The starting design was a 122-residue nanobody modelled against small ribosomal subunit protein uS8 from an unclassified Parcubacteria group bacterium.

Target sequence: MSDPIAQALTAVLNSQAVRKPTAKVVYSKINYAVCKILEQYGFVDGVERAGKKDKKYLEVTLKYGADRLGVIHTVRRVSKPGKRVYAGYRELHWPQGVLIVVSTPDGIMAAHEAKKKKLGGELICSVS

Starting nanobody, numbered sequentially rather than by an antibody scheme: QVQLQESGGGLVQAGGSLRLSCAVSGSGFVIRLMGWYRQAPGKQREFVASIASDGKLYYRDSVKGRFTISRDNAKNTVYLQMNSLKPEDTAVYYCNALIADNPGFDILTIYWGQGTQVTVSS

Predicted starting complex, target first:
């Protein structure tokens, strides 16, 4: 597991692509934070911790639009193990309809929120 | 520049068979999953079948036993063999694919084809 965030994003998209109601994602504090941002911005319908205390996972409730298609179309893994990508808050820019997830000193948040707080950080991923 | 192209649609009598193909053109990518959806006039697009890179198969309940999805990795092509066709199978069939730009992906995207018409007459 060299990139747990990439594995989490892959699990979500794979599950959406075959019309599953939920995706099972390996639990970590970072995966939980990323998935909660996806929920906040309407890319998934819910994120719950599940499983036994020794085998925790995340149960991510997938969201399907009015056309019954999944709402996530593209995921970018920006910063990766071995190639980290950072930006200051003035450098945070995003196209309309694109969620950028940033790891800041105050936690993982959307780029919009980070810029408002004048926080830069590591660019984790984008979702659209 | 990934492109998906469906082929193999047409007019067939109820009880007949058709084989749909969807070829993925381009280079420098990894196909994680390929599948088929369909859309009848005035209805929402619905899932039909998919095949993951690990070979796991998924089917809509109403087509199980009648439709078979398969793929040819050398040709980057997915097939949908449709047997025992019924008038309610009439629809435009769309291919889709979940594609990474490299094995570790910088970008993971769902692509769609333009669709191929299948018409099943009574």

The binder's CDR3 ran along a target strand, its D106, L108 and I110 forming backbone hydrogen bonds with target R77, V75 and H73. Binder F105, L108 and L98 also reached the target helix spanning A6 to N14. Binder L33, Y37, F47 and Y58 gathered around target A17 to R19, while framework residues, including R45 and W112, covered target L69. All structures here were generated by computation, and all effects on binding were predicted from them rather than measured.

## Step 1: positions 52 and 105

When A to F at position 52 and F to W at position 105 were introduced, predicted binding improved greatly. In CDR2, F52 met target N14 and V18, where alanine had made no steady contact. Binder W105 kept target A6, V75 and R77, added L9 and R76, and hydrogen-bonded to T10, as an indole can and a phenyl ring cannot. The backbones of binder G104 and W105 also bonded to target K80. Either swap could have contributed, and both were carried forward.

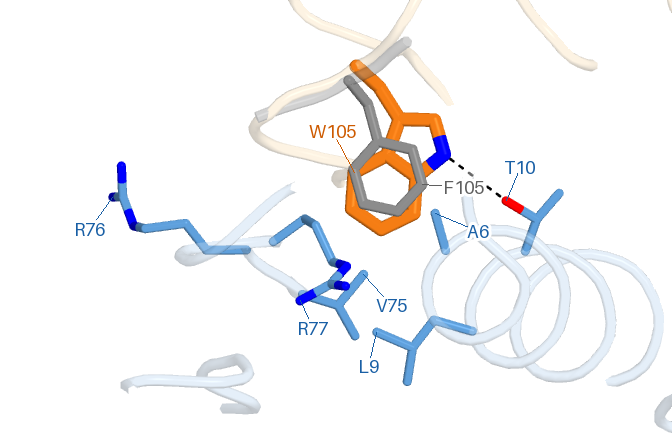
F (gray) to W (orange) at position 105, with target A6, L9, T10, V75, R76 and R77 in blue. The close-ups each come from a single predicted structure, whose polar contacts are dashed; the text goes by what most predictions agree on, which may be fewer bonds.

## Step 2: position 108

L to N at position 108 was expected to lower affinity sharply. Leucine had nestled against target T10, L13 and V75, bridging helix and strand, but the asparagine variant could not be placed reliably. A polar amide probably suited this largely nonpolar spot poorly, and leucine stayed.

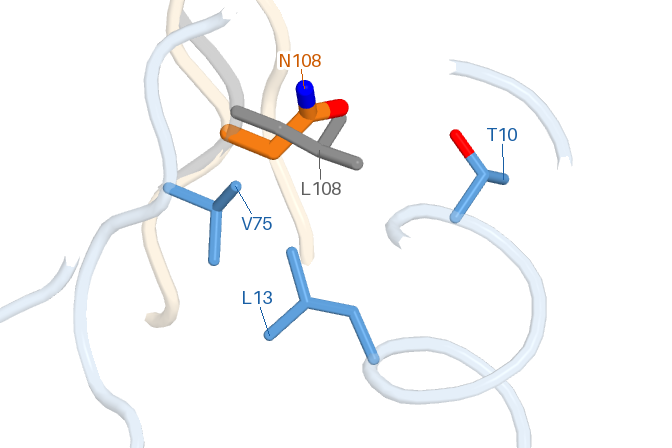
L to N at position 108, with target T10, L13 and V75.

## Step 3: position 107

The variant with I to T at position 107 had higher predicted affinity than the best design so far. Isoleucine had rested on target R76, whereas threonine only grazed T74, V75 and R76. The contacts did not explain the gain, though threonine may have offered strand-friendly branching with less exposed nonpolar surface. The swap was kept.

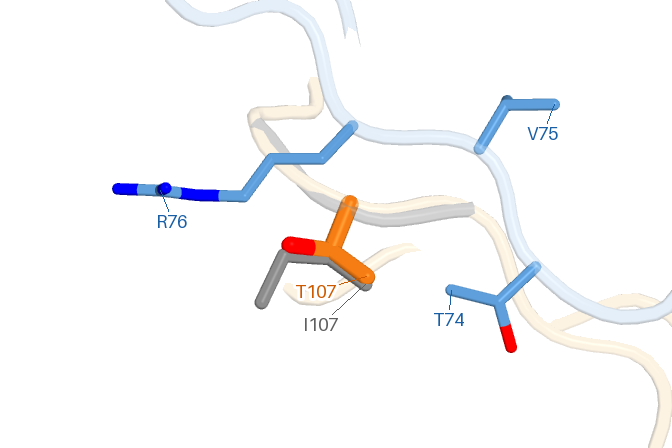
I to T at position 107, beside target T74, V75 and R76.

## Step 4: position 110

Had the binder taken on I to Q at position 110, the expected result would have been essentially unchanged binding. The backbone bond to target H73 survived, consistent with a role that depended little on the side chain, and binder T109 gained a hydrogen bond to target T74. Isoleucine was retained.

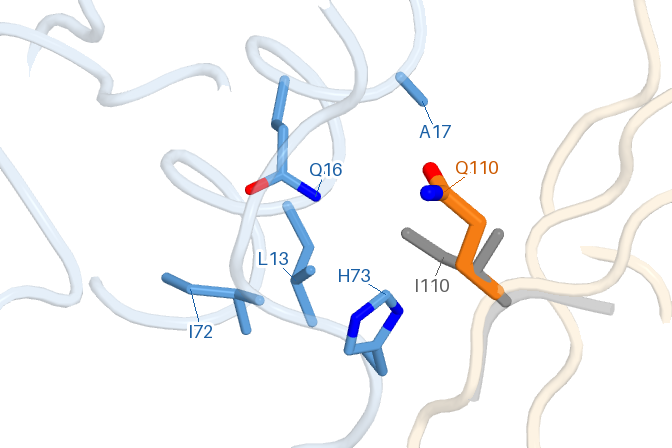
I to Q at position 110, with target L13, Q16, A17, I72 and H73.

## Step 5: position 58

When Y to D at position 58 entered the best design so far, modelled binding weakened greatly. Tyrosine had covered target V18 and K20; the short, charged aspartate held no steady contact. Binder Y37 shifted from target L69 to V18 and R19, and binder N96 bonded to target A17, while binder F52 and Q44 lost target V18 and A66, respectively. Losing nonpolar cover probably unsettled this patch, and tyrosine stayed.

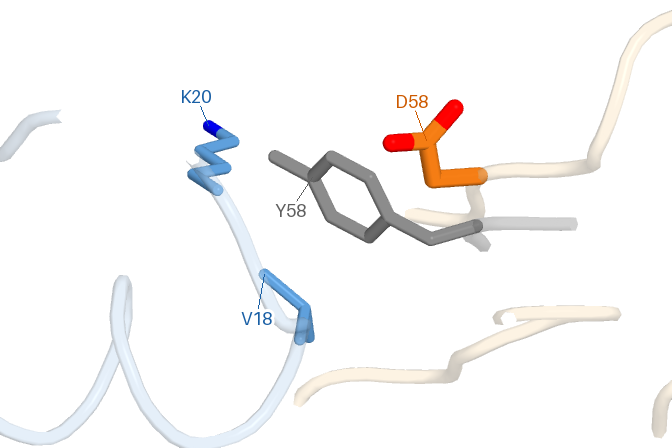
Y to D at position 58, with target V18 and K20.

## Step 6: position 109

T to N at position 109 was predicted to reduce affinity substantially. Threonine had only brushed target H73 and T74, and asparagine gained a hydrogen bond to T74, so the contacts did not account for the loss. Threonine's preference for an extended backbone may have supported strand pairing. The swap was dropped.

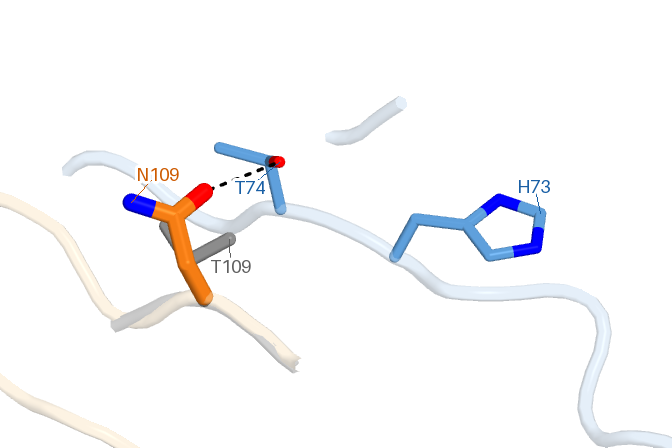
T to N at position 109, beside target H73 and T74.

## Step 7: position 105

The variant with W to F at position 105 fell far below the best design so far in computed affinity. Phenylalanine held only target A6 and R77, and the hydrogen bonds to target T10 and K80 gained in step 1 disappeared. This reversal isolated tryptophan's value, probably a combination of broad packing and hydrogen bonding. W105 remained.

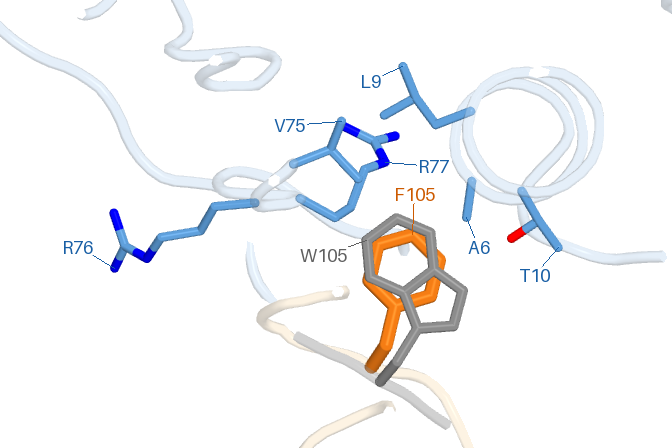
W to F at position 105, with target A6, L9, T10, V75, R76 and R77.

## Step 8: position 58

Had the binder adopted Y to L at position 58, predicted binding would have stayed about level. Leucine lost target K20 but kept V18, while binder L98 and T109 picked up target N14 and T74, respectively. Set beside the aspartate result, this suggested that nonpolar cover of V18 mattered more than an aromatic ring. Tyrosine was retained.

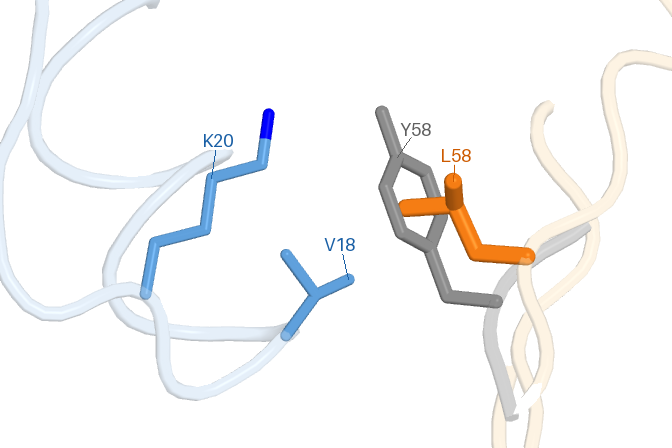
Y to L at position 58, with target V18 and K20.

## Step 9: positions 105 and 106

When W to D at position 105 and D to Y at position 106 were introduced together, predicted binding deteriorated severely. No dependable bound arrangement emerged. The pair removed both the indole and the carboxylate that had formed a salt bridge with target K80, so the cost could not be apportioned. Neither was kept.

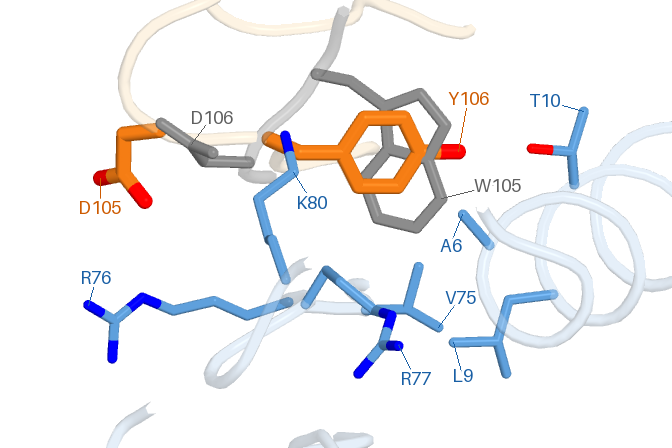
W to D at position 105 and D to Y at position 106, overlaid on the earlier design's pose, with target A6, L9, T10, V75, R76, R77 and K80.

## Step 10: positions 50 and 108

S to V at position 50 with L to V at position 108 was expected to lower affinity greatly. Serine had lightly touched target A17 and V18, and leucine had spanned target T10, L13 and V75; the variant's placement was uncertain. Valine might have been too bulky at 50, too short at 108, or both. The pair was discarded.

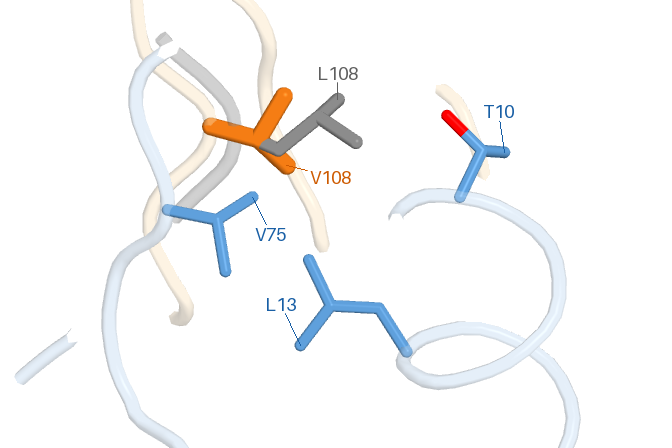
L to V at position 108, with target T10, L13 and V75.

## Step 11: position 98

The variant with L to I at position 98 exceeded the best design so far in predicted affinity. This CDR3 residue kept its contact with target L13 and added A17. Branching nearer the backbone apparently fitted the same nonpolar bulk more closely to the helix. I98 was carried forward.

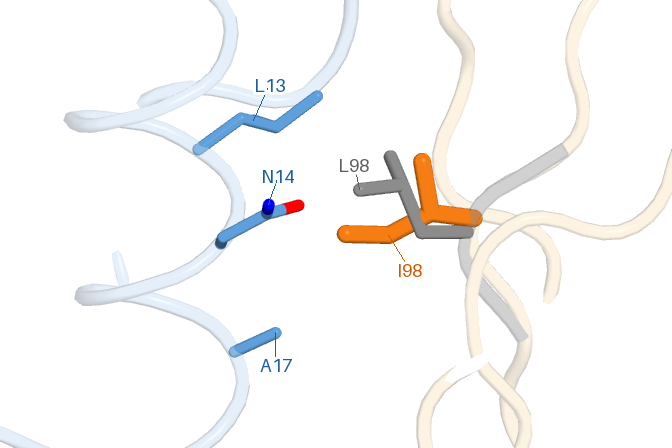
L to I at position 98, with target L13, N14 and A17.

## Step 12: position 106

Had the binder taken on D to L at position 106, the predicted result would have been a large loss of binding. The backbone bond to target R77 persisted, but the salt bridge to target K80 vanished, pointing to the charge pair as the important feature. Aspartate stayed.

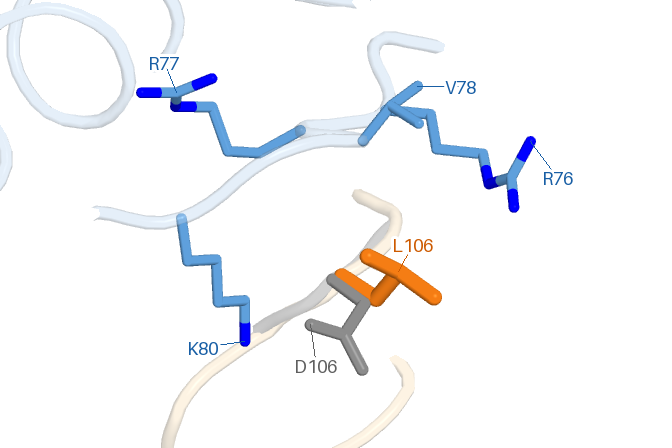
D to L at position 106, with target R76, R77, V78 and K80.

## Step 13: position 52

When F to I at position 52 was introduced, modelled binding was essentially unchanged. Phenylalanine had lain against target N14 and V18, whereas isoleucine merely skimmed N14. The ring's contacts therefore seemed dispensable, although F52 was retained.

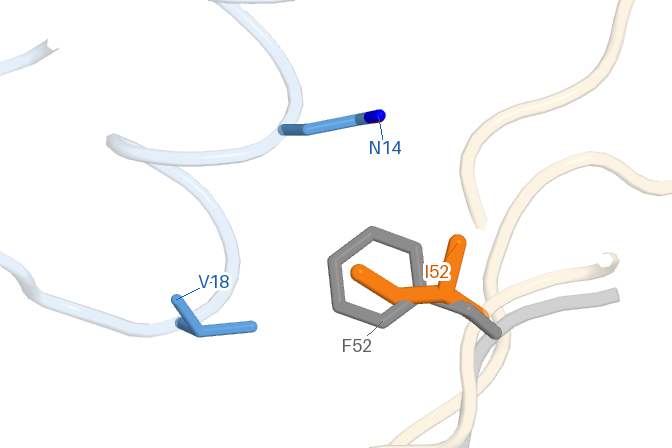
F to I at position 52, beside target N14 and V18.

## Step 14: positions 33 and 52

L to A at position 33 with F to D at position 52 was expected to cut affinity sharply. CDR1 residue 33 lost target A17, binder residue 52 lost target N14 and V18, and binder G104 no longer bonded to target K80. The smaller side chain, the new charge or both could have been responsible. Neither swap was kept.

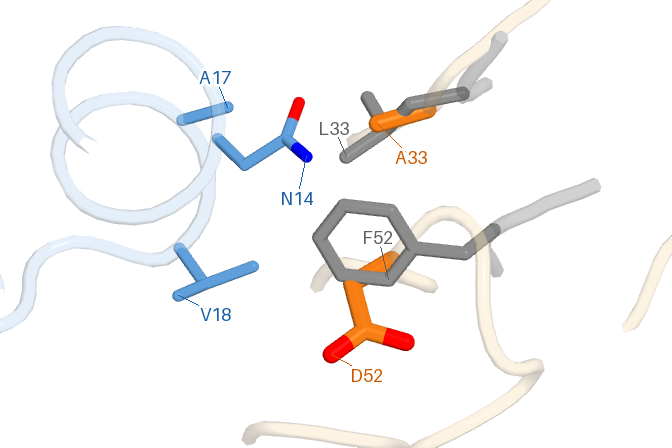
L to A at position 33 and F to D at position 52, with target N14, A17 and V18.

## Step 15: positions 50 and 106

The variant with S to N at position 50 and D to Y at position 106 had far lower computed affinity than the best design so far. It could not be positioned with confidence. The swaps enlarged a residue beside target A17 and V18 and removed the charge paired with target K80; either might have hurt, and both were dropped.

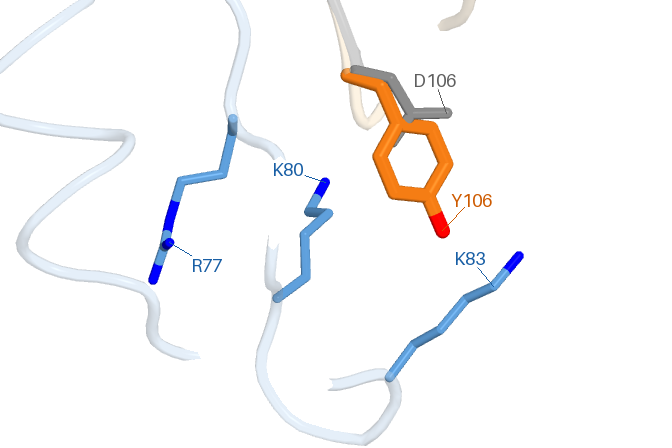
D to Y at position 106, with target R77, K80 and K83.

## Step 16: position 50

Had the binder adopted S to N at position 50 alone, a large loss of binding would have been expected. Again no reliable placement emerged, so this swap could by itself have explained the previous result. Despite its faint contact with target A17 and V18, serine may have occupied a space too tight for anything larger. It stayed.

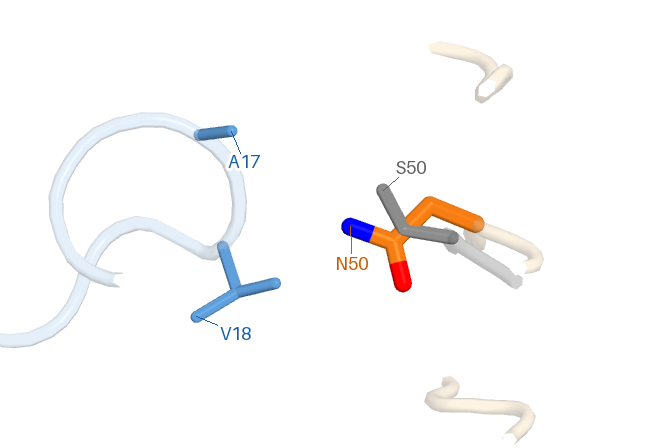
S to N at position 50, beside target A17 and V18.

## The final design and what the target wants

The best design overall came from step 11: QVQLQESGGGLVQAGGSLRLSCAVSGSGFVIRLMGWYRQAPGKQREFVASIFSDGKLYYRDSVKGRFTISRDNAKNTVYLQMNSLKPEDTAVYYCNAIIADNPGWDTLTIYWGQGTQVTVSS

It carried A to F at position 52, L to I at position 98, F to W at position 105 and I to T at position 107. Its interface was modelled with confidence, and its predicted binding was far better than the starting design's.

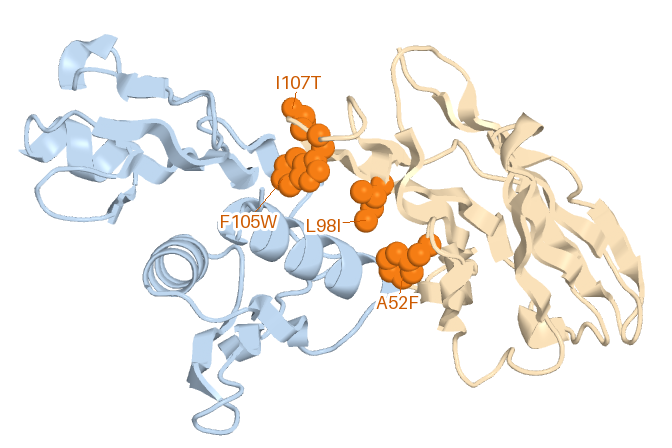
The final complex, with the target pale blue, the binder pale orange and the side chains that differ from the start as orange spheres.

The predictions favored a CDR3 paired through its backbone with the target's H73 to R77 strand. On the binder, they favored tryptophan at 105 and leucine at 108 to bridge helix and strand, aspartate at 106 facing target K80, and isoleucine at 98 against target L13 and A17. Threonine was preferred at 107 and 109 for less clear reasons, while 110 tolerated glutamine. Around target A17 and V18, they favored nonpolar cover, with tyrosine or leucine at binder position 58, phenylalanine or isoleucine at 52, and possibly L33, alongside a small serine at 50. They argued against shrinking W105, removing the charge at 106, enlarging S50, or placing aspartate at 58 or asparagine at 108 or 109.